# Reshaping a nanobody against YbgC

The starting design is a 120-residue nanobody that lies across the strands of YbgC, an acyl-CoA thioesterase from Haemophilus influenzae. It touches the target with all three CDR loops and a good stretch of framework. All structures and outcomes here are computed predictions, and real binding may differ.

Target: MLDNGFSFPVRVYYEDTDAGGVVYHARYLHFFERARTEYLRTLNFTQQTLLEEQQLAFVVKTLAIDYCVAAKLDDLLMVETEVSEVKGATILFEQRLMRNTLMLSKATVKVACVDLGKMKPVAFPKEVKAAFHHLK

Starting binder: QLQLVESGGGLVQPGGSLRLSCEASGFIFSSEFDGWYRQAPGKQRELVAYITEGDDISYADSVKGRFTISRDNAKNTVYLQMNSLRPEDTAIYYCAKFIDYRSRDQELYWGKGTPVTVSS

A model of the two together, with the target as the first chain:
Amino acid sequence: MLDNGFSFPVRVYYEDTDAGGVVYHARYLHFFERARTEYLRTLNFTQQTLLEEQQLAFVVKTLAIDYCVAAKLDDLLMVETEVSEVKGATILFEQRLMRNTLMLSKATVKVACVDLGKMKPVAFPKEVKAAFHHLK
Amino acid sequence: QLQLVESGGGLVQPGGSLRLSCEASGFIFSSEFDGWYRQAPGKQRELVAYITEGDDISYADSVKGRFTISRDNAKNTVYLQMNSLRPEDTAIYYCAKFIDYRSRDQELYWGKGTPVTVSS
């Protein structure tokens, strides 16, 4: 397990795999996104509340992913998520998909805060930035 | 109503023990994962132990040998026995249950947490 990040379990199901029982590459992005969403919930932030109260959404600006070892049908995996950088309008996530101690994939994900009324990038709310600054 | 309720937290001196309980109610599907997480002030929530439907158990390195996870399916309860407690174990402890709804959605359900303070 990761010593300094948020760990979120995922089970690989048939719908995640191609004909050979190997996880389709796009499904890794889904696993990583679920983990980021759940990480925010542990900090008392939900996307629905941000949308309703502030008309804000968090969107992926950039993503880099390495596929190292194939994930397979019926695997129980851990997505490990940590924040490596907090800027005014972006947060950088470092994520790993693990089977025990074996890293199957890693991703660097830059997330931006967007004002949906204006469809423009804006700064993250102060409380969101404060929740992540403890990682200095 | 789906509920997870933690209990057994409190104030304890270093070297002491506590047994946390997580009682589940309203769940009609078996869980694939039952876990204990903890969150210290100013830190992110970390997974400390879990047990799977197949009885596979894992621990964070920081608690290995000191903490024991177990469950009693008849009582719908998951336990965390915490021995040899240290000040760095001070945190709010949360149980979590991972449920698969017929291979369509995977959801992680959380309790409200039980605080544990280790200090003299």

Numbering runs sequentially along each chain, without an antibody scheme. The binder's Phe33, Phe98 and Leu108 gather around target Pro9. Nearby, binder Glu32 forms a salt bridge with target Arg11, while the binder's Asp100 and Gln106 meet target Tyr13. Every substitution below is in the binder.

## 1. Four changes in CDR3

Keep or toss p.Ile99Val, p.Asp100Ser, p.Ser103Pro and p.Gln106Asn, taken together? Toss; predicted binding is probably worse than at the start.

In the starting binder, Asp100 hydrogen-bonds to target Tyr13 and Gln106 to the backbone of target Arg11, while Ile99 and Ser103 make little or no contact. The shorter asparagine might fall short of that backbone, but the variant cannot be placed reliably, so this is only a guess.

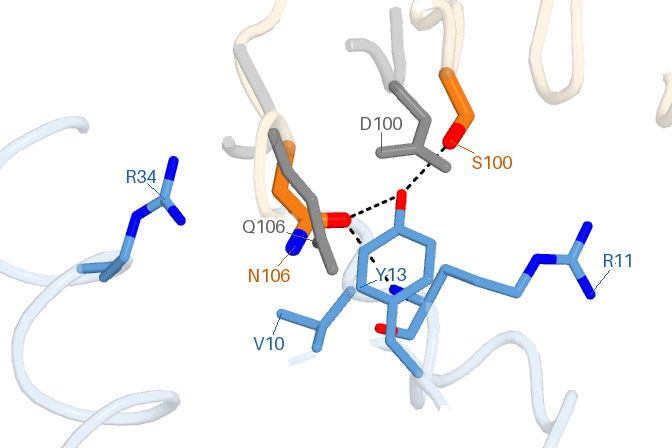
Binder p.Gln106Asn and p.Asp100Ser near target Arg11 and Tyr13, with old side chains gray, new ones orange and target residues blue. In every panel, a dashed line is a polar contact in that particular model; a bond that most other predictions lack is treated as absent in the text.

## 2. Proline at 103

Would p.Ser103Pro alone be preferred over the running best? No, the starting design is predicted to bind slightly better.

Binder Ser103 only grazes target Glu15. Proline restricts the backbone and may bend CDR3 unhelpfully, though the variant's placement is too uncertain to tell.

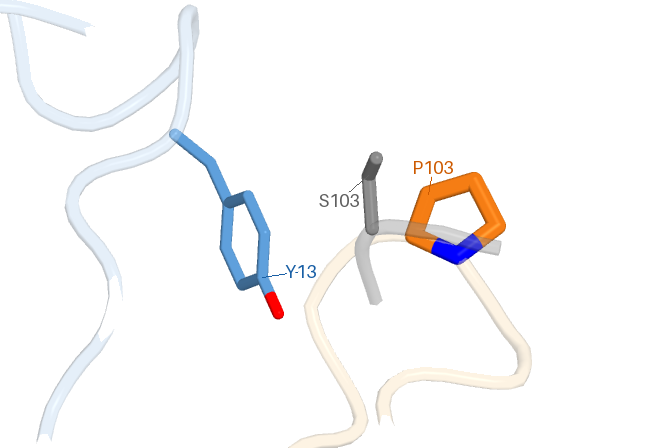
Binder p.Ser103Pro with target Tyr13.

## 3. Methionine in CDR1

Which way does p.Glu32Met shift affinity? Upward, in the prediction, and this becomes the running best.

Binder position 32 trades its salt bridge with target Arg11 for packing against the same residue, and binder Gly42 loses a hydrogen bond to target His134. Arginine has a hydrocarbon stem beneath its charged tip, which a flexible, nonpolar methionine may suit well.

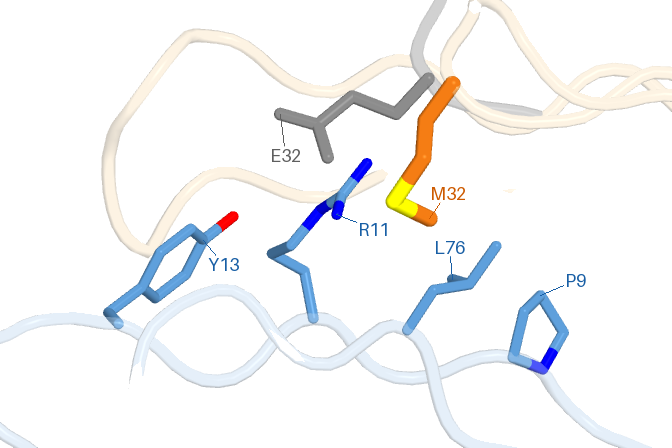
Binder p.Glu32Met among target Pro9, Arg11, Tyr13 and Leu76.

## 4. Positions 31 and 53

What is the likely effect of p.Ser31Pro with p.Glu53Asp? A gain in predicted binding, and both are carried forward.

In the binder's CDR2, Glu53 hardly reaches target Arg11, whereas Asp53 forms a salt bridge with it. The shorter acid may hold its charge in a better spot. Binder Phe98 also picks up target Leu76. Binder position 31 makes no lasting contact either way, but proline could stiffen CDR1, so the credit belongs to the pair.

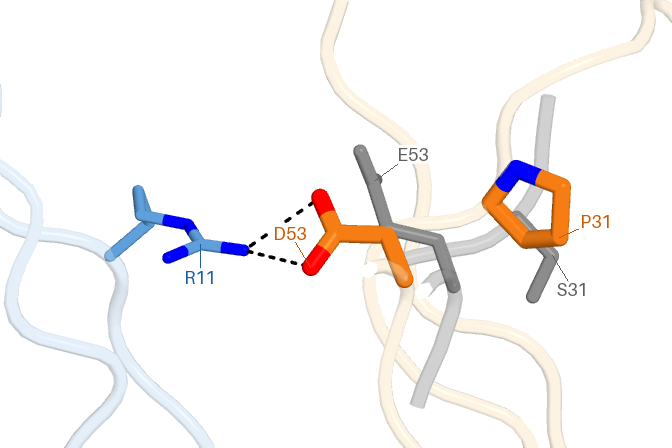
Binder p.Glu53Asp and p.Ser31Pro with target Arg11.

## 5. Two hydroxyls in CDR3

Are p.Phe98Tyr and p.Gln106Ser a keep or a toss? A toss; modelled binding worsens.

Binder Tyr98 retains target Pro9 but exchanges target Val10 and Leu76 for Phe8. Binder Ser106 gives up glutamine's hydrogen bond to the target Arg11 backbone, along with its packing on target Arg11 and Tyr13. The whole nanobody shifts, and either substitution could be responsible.

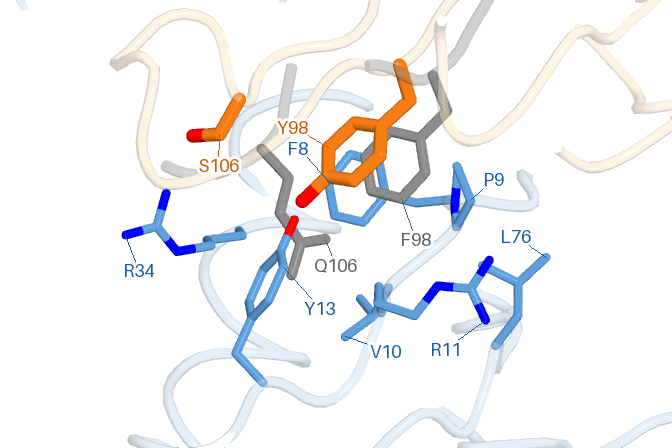
Binder p.Phe98Tyr and p.Gln106Ser along target Phe8 to Arg11, with Tyr13 and Leu76.

## 6. Replacing two rings

Would a variant with p.Phe33Leu and p.Phe98Thr engage the target better? No, the running best is expected to bind more tightly.

Both new side chains still touch target Pro9, but binder position 33 loses target Met78, and position 98 loses target Val10 and Leu76. The smaller pair seems to cover too little of this nonpolar patch.

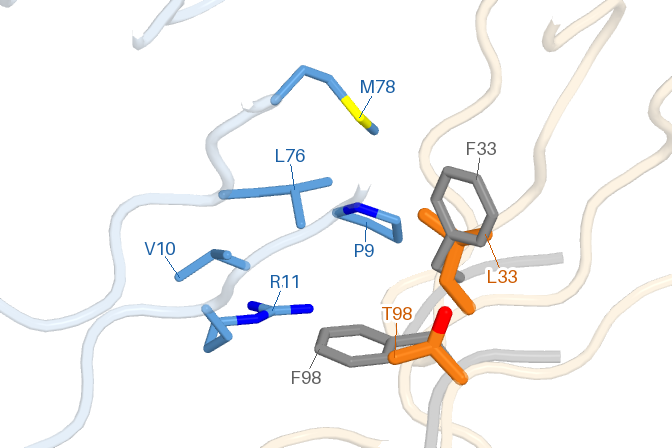
Binder p.Phe98Thr and p.Phe33Leu with target Pro9, Val10, Leu76 and Met78.

## 7. Arginine in CDR2

In which direction does p.Gly54Arg move affinity? Upward; predicted affinity rises, and Arg54 joins the running best.

Binder Gly54 has no stable contact, and the arginine puts a positive charge close to target Arg11, which would ordinarily repel it. Acidic target Asp74 might offer compensation, but the contacts at this step do not explain the gain.

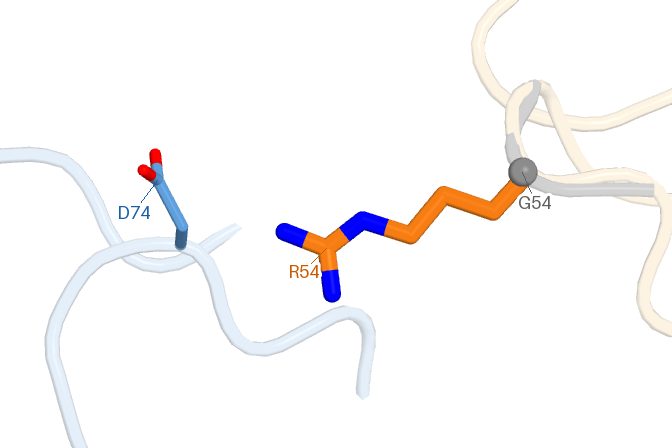
Binder p.Gly54Arg with target Asp74.

## 8. Aspartate at 32

What should we expect from p.Met32Asp? A loss in predicted binding, so methionine stays.

Binder Asp32 replaces packing on target Arg11 with a salt bridge, and binder Phe98 loses target Val10. As in step 3, charge pairing alone at this position appears to be worth less than packing.

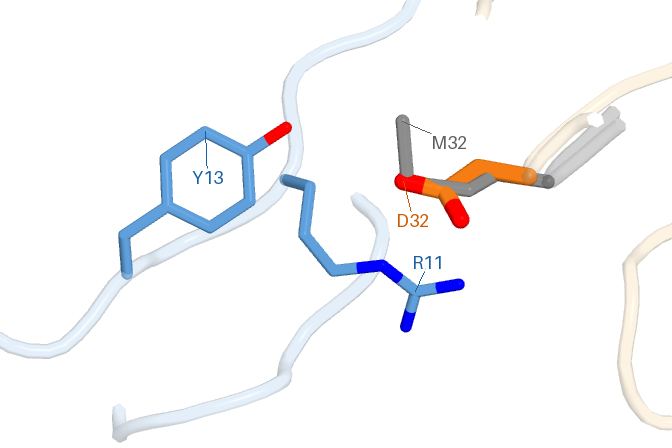
Binder p.Met32Asp with target Arg11 and Tyr13.

## 9. Serine at 100

Keep or toss p.Asp100Ser? Either; computed binding is about the same, and the running best is unchanged.

Serine hydrogen-bonds to target Tyr13 just as aspartate does, suggesting that the binder needs no negative charge here. New framework hydrogen bonds to target Asp3 and His134 bring no evident benefit.

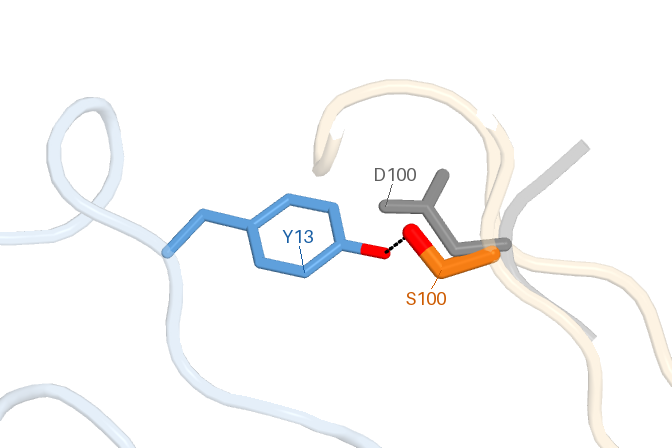
Binder p.Asp100Ser with target Tyr13.

## 10. CDR1 and CDR3 together

Would p.Met32Asp, p.Phe98Leu, p.Asp100Ser and p.Tyr101Val together be preferred over the running best? Yes, this variant is predicted to bind better, and all four are carried forward.

This time binder Asp32 both packs against target Arg11 and forms the salt bridge, and it also hydrogen-bonds to target Tyr13, which binder Ser100 now only brushes. Binder Leu98 holds target Pro9 and Val10 but releases Leu76, while position 101 has no regular partner before or after.

Asp32 may fare better than in step 8 because it takes over the tyrosine from position 100. With four simultaneous substitutions, however, none can claim the gain.

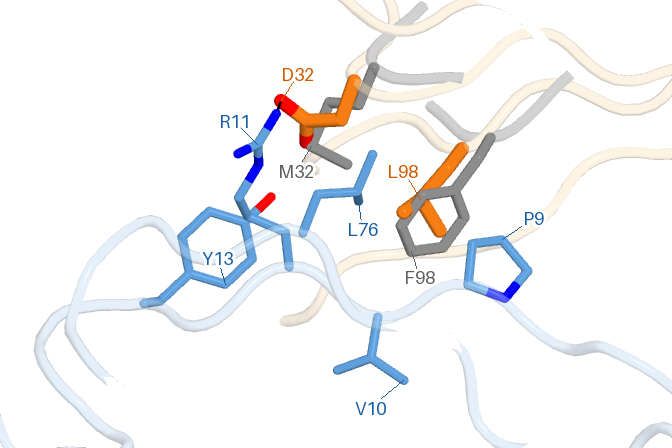
Binder p.Phe98Leu and p.Met32Asp with target Pro9, Val10, Arg11 and Tyr13.

## 11. Positions 105 and 106

Where do p.Asp105His and p.Gln106Leu send affinity? Downward, by prediction, so neither is kept.

Binder Gln106 hydrogen-bonds to the target Arg11 backbone and, through its own backbone, to target Arg34. Leucine still rests against target Arg11 and Tyr13, but both bonds disappear. Binder position 105 stays clear of the target, so the lost polar anchor is the likelier cause.

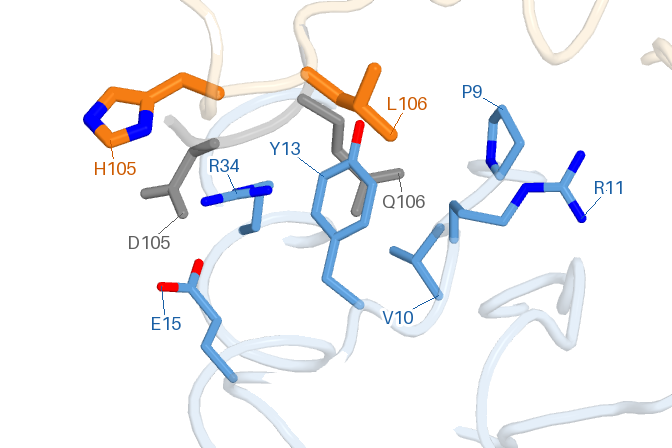
Binder p.Gln106Leu and p.Asp105His with target Arg11, Tyr13 and Arg34.

## 12. Both ends of CDR3

What is the likely effect of p.Leu98Tyr, p.Ile99Val, p.Asp105Pro and p.Gln106Ser? A loss in modelled binding; the set is dropped.

Binder Tyr98 spreads along the target strand and bonds to the backbone of target Arg11. Binder Ser106 loses glutamine's bond to that backbone and its packing, though it gains a bond to target Tyr13. The binder's Val99 and Pro105 make little or no contact, and its Asp32 loses the bond to target Tyr13. The tyrosine's broader footprint apparently cannot offset these losses.

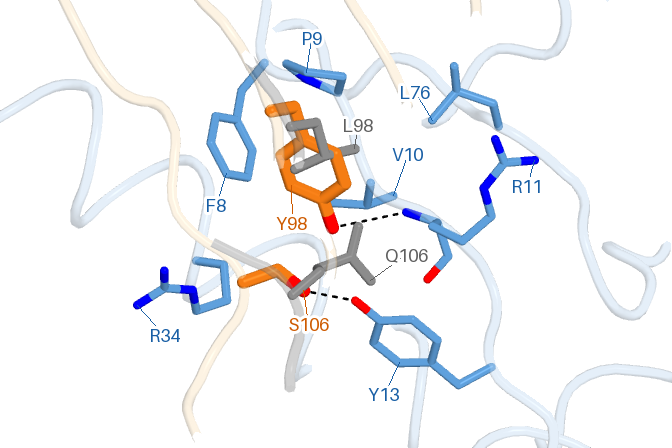
Binder p.Leu98Tyr and p.Gln106Ser along target Phe8 to Arg11, with Tyr13 and Arg34.

## 13. Changes in all three loops

Keep or toss p.Ile28Thr, p.Arg54Asp, p.Arg102Gly and p.Asp105Gly? Either; predicted binding hardly moves, and the running best stands.

By now binder Arg54 forms a salt bridge with target Asp74 while remaining near target Arg11. Asp54 engages neither, so losing an attraction and a repulsion may roughly cancel. Binder positions 28 and 102 remain off the interface, and Gly105 just skims target Tyr13.

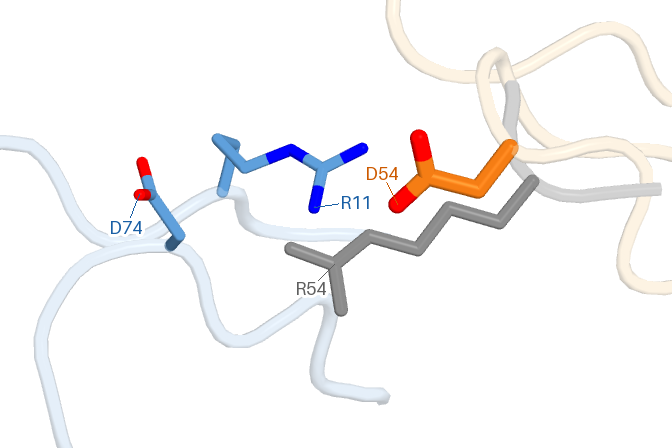
Binder p.Arg54Asp with target Arg11 and Asp74.

## 14. Methionine at 52

Would p.Thr52Met be preferred for engaging the target? No, the running best has the better predicted binding and is retained.

Both side chains lean on target Leu76. With methionine, however, binder Arg54 loses its salt bridge to target Asp74, and binder Asp32 its bond to target Tyr13. The longer side chain may push the neighbouring loops out of position.

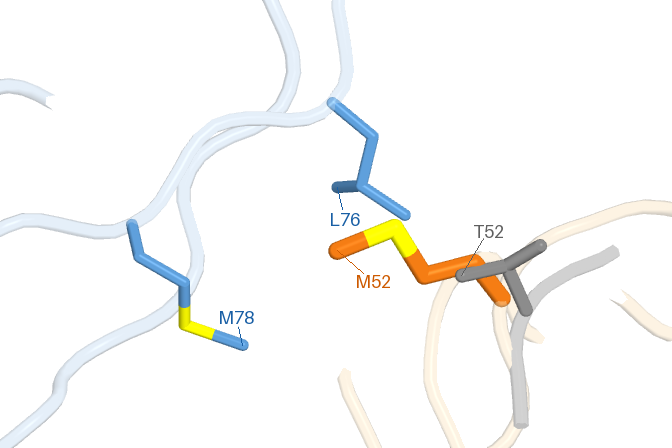
Binder p.Thr52Met with target Leu76 and Met78.

## What this target wants

The overall best is the design from step 10, predicted to bind far better than the start, with moderate confidence in its interface. It carries p.Ser31Pro, p.Glu32Asp, p.Glu53Asp, p.Gly54Arg, p.Phe98Leu, p.Asp100Ser and p.Tyr101Val.

Final binder: QLQLVESGGGLVQPGGSLRLSCEASGFIFSPDFDGWYRQAPGKQRELVAYITDRDDISYADSVKGRFTISRDNAKNTVYLQMNSLRPEDTAIYYCAKLISVRSRDQELYWGKGTPVTVSS

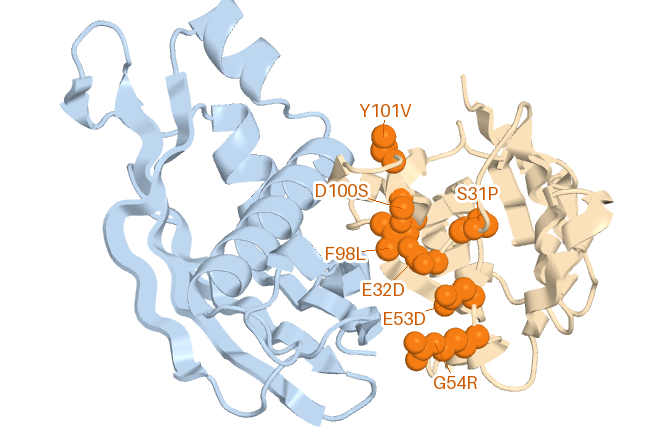
The final complex, with the target pale blue, the binder pale orange and side chains that differ from the start as orange spheres.

The predictions favor a binder that surrounds target Arg11, with Asp53 pairing with its charge and Gln106 bonding to its backbone. Binder position 32 does best when it packs there too, as methionine or, in the right company, as an aspartate that also reaches target Tyr13. Arginine beats glycine at binder position 54 without appearing essential, and position 100 accepts serine.

Around target Pro9, they favor nonpolar cover from the binder's Phe33, Leu108 and a leucine or phenylalanine at 98. The binder's framework residues Tyr37, Gln44 and Trp110 extend the interface, though no step tests them.

They disfavor methionine at binder position 52, shrinking 33 and 98 together and, slightly, proline at 103. Every variant that puts tyrosine at 98 or replaces Gln106 also looks worse, although those substitutions always come with others.